# A nanobody against a Trichoderma stress-response A/B barrel protein

The target was a stress-response A/B barrel domain-containing protein from Trichoderma.

Target sequence: MSITHLILVAFKPEAEAEAVRKVCSGVLALKDNCLTADTKTPYIKSITGGINSSPEGFTNGYTYAFVVEFNSTEDRDYYVKQDTAHRSLVDGALPYIQQLCIVDYTPGVF

Starting nanobody, numbered sequentially rather than by an antibody scheme: QVKLQESGGGLVQPGESLTLSCAVSVRSFSEYILGWYRQAPGKQREMVASIGAKRKTIYLDSVKGRFTVSRDNTKNTVKLQMNSLKPEDTAIYYCNAALLSYDIFRNYWGQGTQVTVSS

Folding the sequences together gives this model.
Amino acid sequence: MSITHLILVAFKPEAEAEAVRKVCSGVLALKDNCLTADTKTPYIKSITGGINSSPEGFTNGYTYAFVVEFNSTEDRDYYVKQDTAHRSLVDGALPYIQQLCIVDYTPGVF
Amino acid sequence: QVKLQESGGGLVQPGESLTLSCAVSVRSFSEYILGWYRQAPGKQREMVASIGAKRKTIYLDSVKGRFTVSRDNTKNTVKLQMNSLKPEDTAIYYCNAALLSYDIFRNYWGQGTQVTVSS
């Protein structure tokens, strides 16, 4: 069962542009760096992301978004709970994060 | 109730040293990423140093080699050793503790301690 994992991020105002760019590049690189525990093969279906360019007043201060697609709930659960490449990225990014909002859904399920 | 309490600030001469300390009253302190930030009058707050749960450190370029961040997981403290202080280091220094796991995000700030280096 396919899972869409949406991450909204507001970086701290003091985060330097270079640090923010490195965090963003690191997130995109997880497509290649996140590997299954047993066969050491990539399991993330896709990652996209960018600056929040919404002109509407409903952003709640979030300035960046990322979308991670998984082929299964098992892959998503491994990613969030166990994957060490993901954990390492999070640990490096956390000093720069002001706010975070995460939403997961199965496409087409309402 | 979570409290972060900084201490060790004061007035010093250029070239002198200070040690800042922050007592952090959180559960699972060893899991937190800890940091020191500073804000000078009229300037934006900036990260000075950060130390992770596995003790990986990040430093602002202008303090690298002069400042050292460390943590004591038994006393729930984070320290900033500031050597070779310069007038440009004058600021309010803030302690920060942050945690992100799969179902928990925490981001706590102290009230700040003044460091003044005479010009």

Every structure and binding outcome described here was computed, and none was measured.

## CDR3 along the target's helices and sheet

The first trial made L99S in the binder's CDR3, where the leucine only grazed target L94. Relative to the starting design, the substitution was predicted to favor complex formation, and the variant became the parent sequence. Serine also only grazed L94, but contacts shifted elsewhere: binder L100 and D103 reached target I102 and binder Y37 packed against target K12, while binder Q44 and A98 left target E14 and L94, respectively. A smaller residue may have let the loop settle differently.

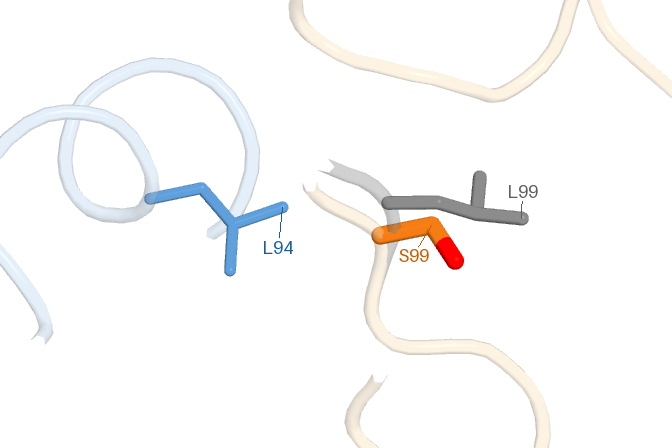
L99S near target L94, with the old side chain in gray, the new one in orange and the target in blue. Throughout, dashed lines are the polar contacts of just the one model drawn; a bond that most other predictions lack is treated as absent in the text.

The next trial, D103Y, replaced a CDR3 aspartate that lay against target I102, close to the like charge of target D104. Once it was made, the binder was expected to grip more loosely, and the parent sequence stayed. Tyrosine found no steady partner, and binder L100 lost target I102. The lost packing apparently outweighed any relief from charge repulsion.

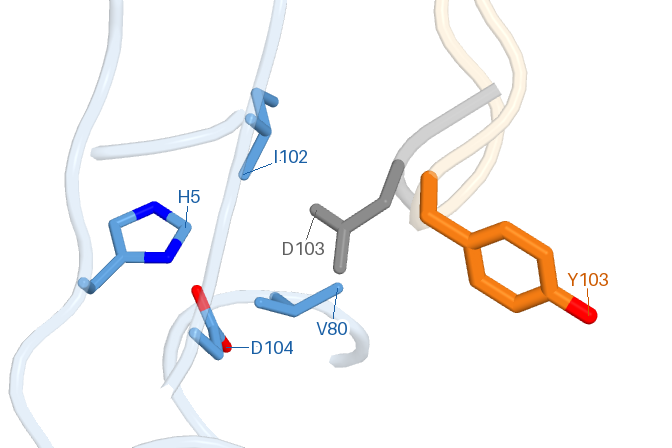
D103Y with target H5, V80, I102 and D104.

## The helical face

In CDR1, I33T altered a residue that rested on target D91, L94 and P95. In a word, the prediction was better, and T33 joined the parent sequence. Threonine kept L94 and P95 but released D91, while binder L100 lost target L94 and I102. A smaller, more polar side chain may have suited the acidic neighborhood, though the contacts alone did not explain the gain.

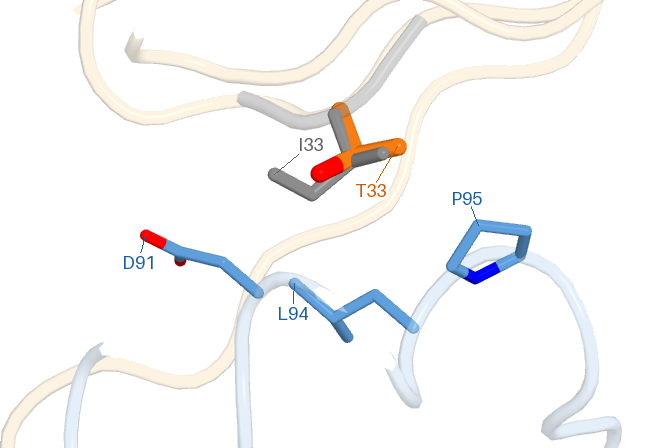
I33T with target D91, L94 and P95.

Y102F removed the hydroxyl from a CDR3 tyrosine that leaned on target V80 and K81. The substitution appeared binding-neutral in the model and was not kept. Phenylalanine retained only K81, suggesting that neither the hydroxyl nor the touch on V80 mattered much.

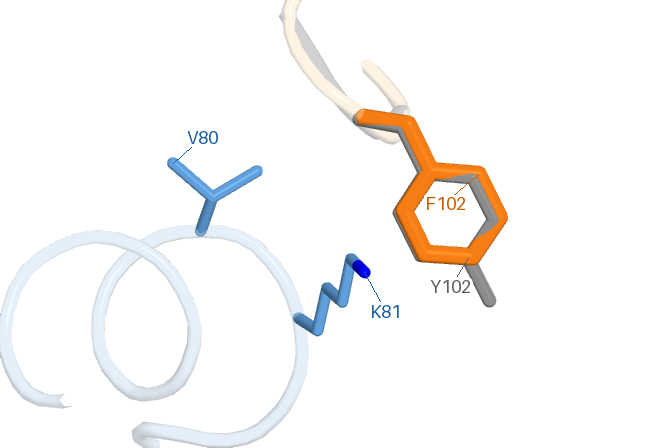
Y102F with target V80 and K81.

S50W enlarged a CDR2 serine that sat against target P95. With tryptophan installed, the nanobody was predicted to be a far inferior binder, so serine stayed. The indole touched target D91 as well as P95, but binder T33 lost its own contact with P95. The large ring probably crowded a closely fitted patch.

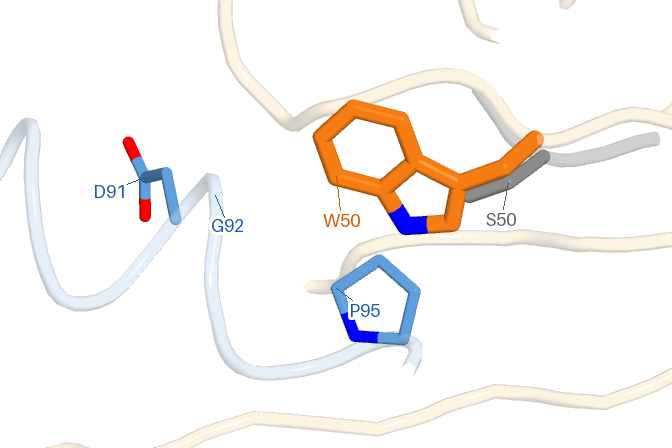
S50W with target D91, G92 and P95.

## The helix-to-strand junction and target K12

F105D put a charge in place of the CDR3 ring that nestled among target L94, I97, Q98, Q99 and L100. Modelled engagement with the target was severely impaired, and the substitution was dropped. No reliable bound arrangement emerged. Aspartate is costly to strip of water and probably could not replace a broad nonpolar surface.

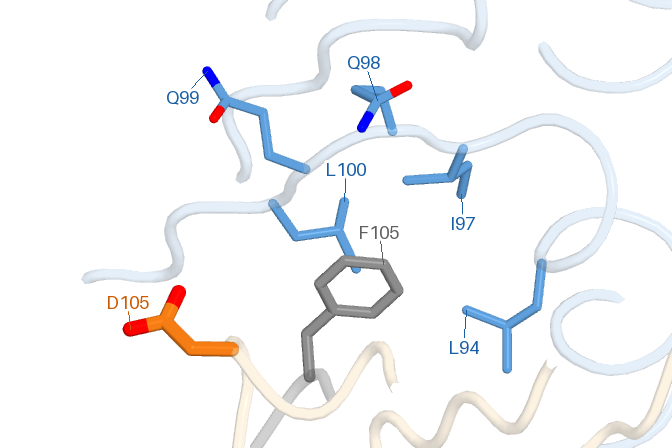
F105D with target L94, I97, Q98, Q99 and L100.

At the base of CDR3, N96P replaced an asparagine that was hydrogen-bonded to target K12. Relative to the parent sequence, it was predicted to disfavor complex formation strongly and was discarded. The binder could not be placed with confidence. Proline lacks a backbone NH and restricts the chain, so it may have distorted the strand leading into the loop.

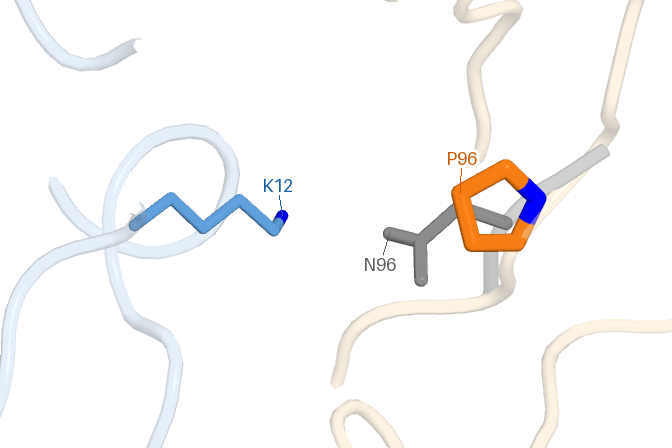
N96P laid onto the parent sequence's pose, with target K12.

S99R lengthened the CDR3 serine that brushed target L94. Once arginine was in place, the computed grip was looser, and serine was retained. Arginine still scarcely reached L94, and binder D103 lost a contact with target V80. Since serine outperformed both leucine and arginine, small size seemed to help here, perhaps through loop shape.

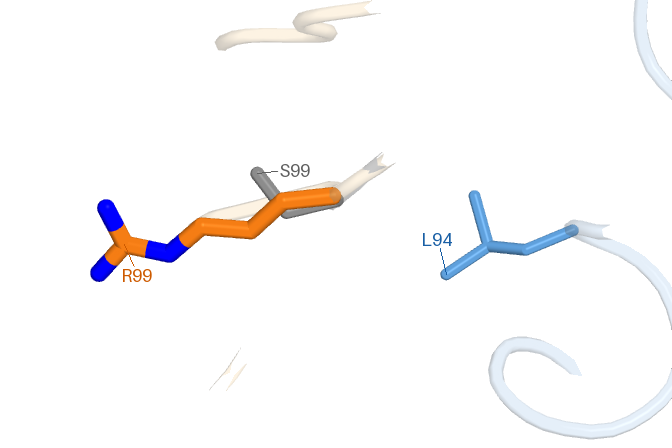
S99R with target L94.

F105W enlarged the binder ring that lay among target L94 and I97 through L100. The prediction could be summed up as worse, and phenylalanine stayed. Tryptophan held most of the patch but lost target Q98, while binder L100 regained target I102. The site appeared to accommodate a larger aromatic group only with a poorer fit.

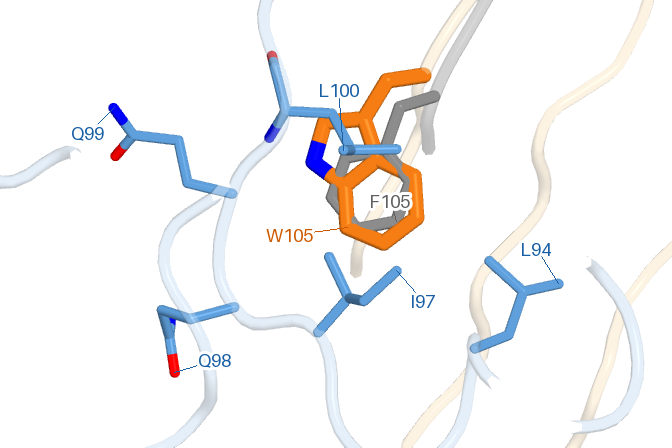
F105W with target L94, I97, Q98, Q99 and L100.

N107L replaced a CDR3 asparagine that formed a hydrogen bond with the backbone of target Q98. It seemed to help predicted binding and was carried into the parent sequence. Leucine packed against Q98 instead, and the hydrogen bond from binder N96 to target K12 also disappeared. Packing may have been worth more here than polar bonds for which water competes. The result also suggested that N96P had suffered from more than a missing bond to K12.

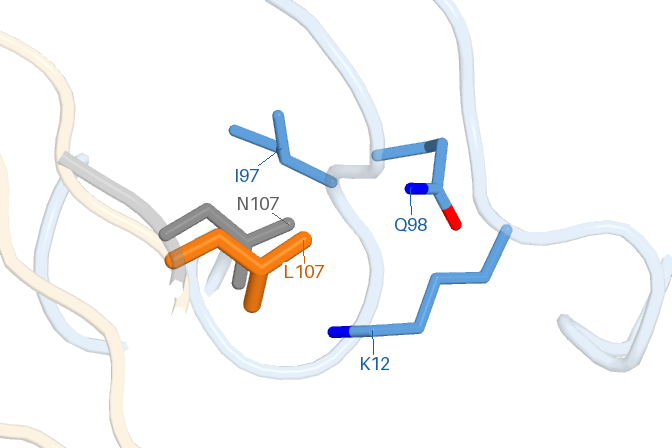
N107L with target K12, I97 and Q98.

## CDR2 and the aromatic residues of CDR3

K56R exchanged one positive side chain for another at a CDR2 position with no steady target contact. With arginine installed, the variant was computed to be a much inferior binder and was set aside. R56 lay against target L94, but the whole binder had adopted a different pose. The new contact may therefore have belonged to a poorer arrangement, although why so mild a substitution moved the binder was unclear.

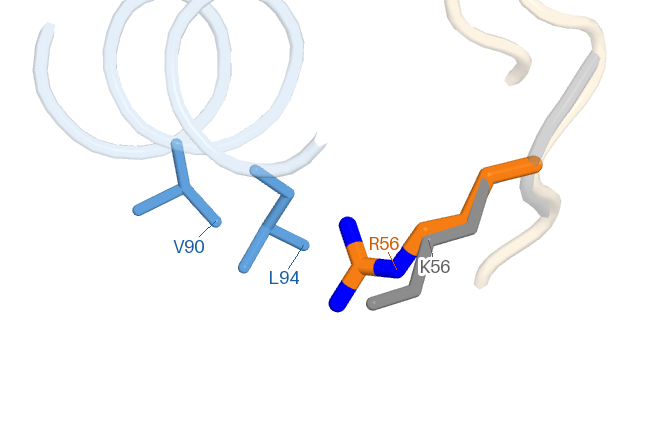
K56R with target V90 and L94, the old binder laid onto the new pose.

Y102A removed the binder ring that rested on target K81. On taking alanine, the binder was expected to engage the target less well, so tyrosine remained. Alanine made no lasting contact, probably because a methyl group could not reach the lysine's hydrocarbon chain.

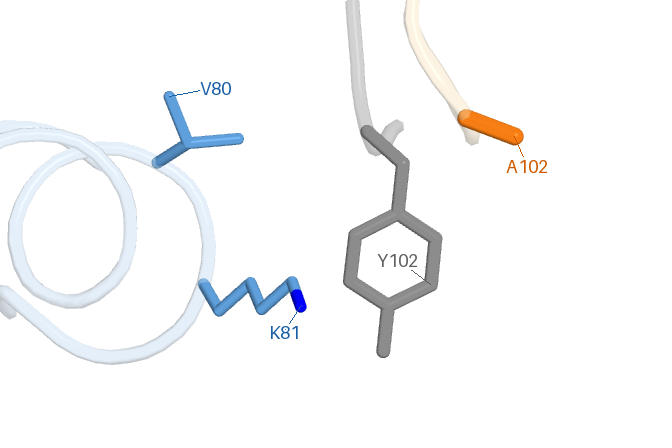
Y102A with target V80 and K81.

F105S put a small polar residue where the binder's phenylalanine met target L94 and I97 through L100. Compared with the parent sequence, it strongly disfavored the modelled complex and was not adopted. No dependable pose was found. Because serine is uncharged, loss of the ring appeared sufficient to unsettle the interface.

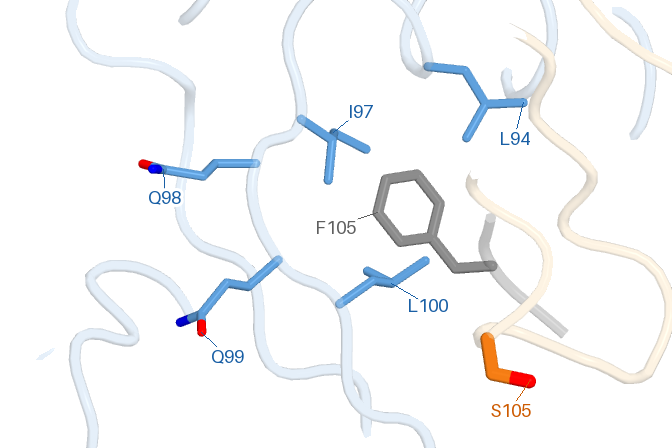
F105S with target L94, I97, Q98, Q99 and L100.

Y102F was tried again, now in the parent sequence carrying L107, where the tyrosine touched target K81. The binder was predicted to grip about as tightly as before, and tyrosine was kept. Phenylalanine preserved the K81 contact. Together with the alanine result, this pointed to the ring as the useful part.

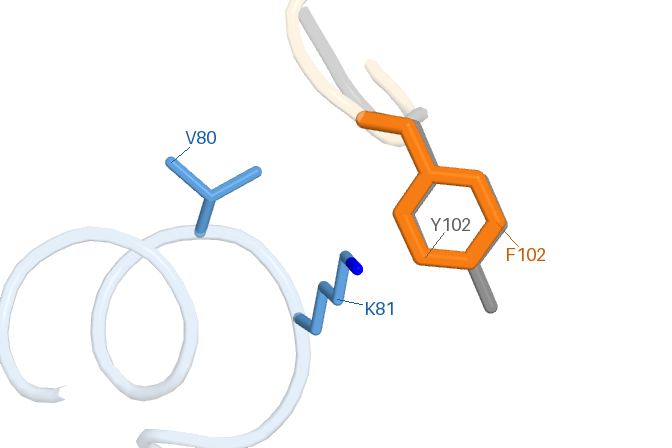
Y102F beside target V80 and K81.

F105D was also repeated in this background, where the binder's ring still covered target L94 and I97 through L100. In short, the prediction was far worse, and the parent sequence stood. Again the complex had no trustworthy geometry, suggesting that binder L107 could not make up for the missing aromatic group.

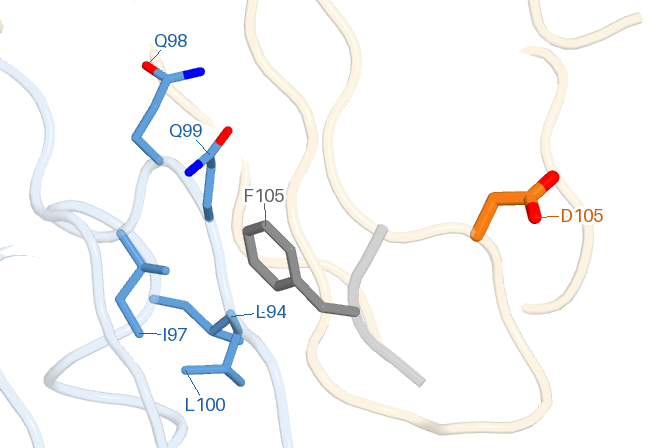
F105D laid onto the parent sequence's pose, with target L94 and I97 through L100.

S50N modestly enlarged the CDR2 serine lying against target P95. It looked neutral for computed binding and was not carried forward. Asparagine kept the P95 contact, so the position seemed to have room for a small amide, though not for tryptophan.

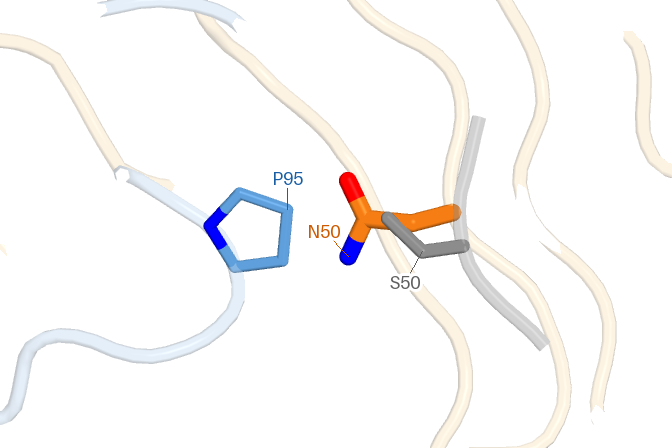
S50N with target P95.

## The interface as a whole

The best design combined L99S, I33T and N107L. It was predicted to bind far better than the starting nanobody, with a confidently modelled interface.

Its sequence: QVKLQESGGGLVQPGESLTLSCAVSVRSFSEYTLGWYRQAPGKQREMVASIGAKRKTIYLDSVKGRFTVSRDNTKNTVKLQMNSLKPEDTAIYYCNAASLSYDIFRLYWGQGTQVTVSS

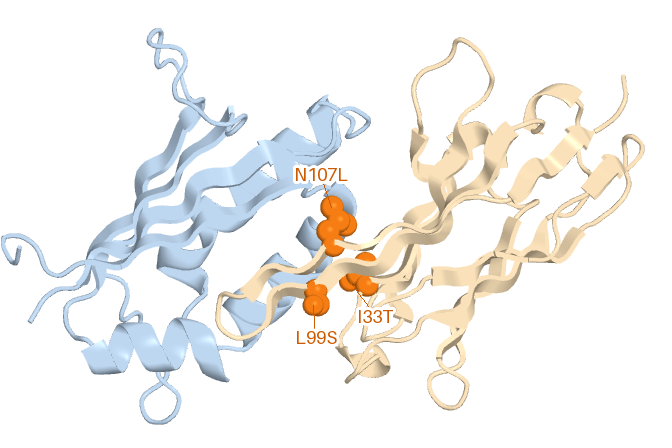
The whole final complex, with the target in pale blue, the binder in pale orange and the substituted side chains as orange spheres.

The predictions favored an interface anchored by phenylalanine at binder position 105, set among target L94 and I97 through L100. Around it they preferred leucine at 107 against target Q98, either tyrosine or phenylalanine at 102 against target K81, and aspartate over tyrosine at 103, beside target V80 and I102. Near target L94 and P95 they favored compact side chains: threonine at 33, serine at 99, and serine or asparagine at 50.

Other contacts supported the model but were never tested by substitution. Binder L100 met target R87 through its backbone and packed against target V90 and L100. Framework residues Y37, Q44, R45 and W109 held the target's K12 to E14 loop, with a salt bridge from R45 to E14, while binder M47 and I58 covered target Y96.

The predictions argued against small polar or acidic residues at binder position 105 and, less severely, tryptophan there. They also disfavored bulk at 50 or 99, loss of the ring at 102, proline at 96 and arginine at 56.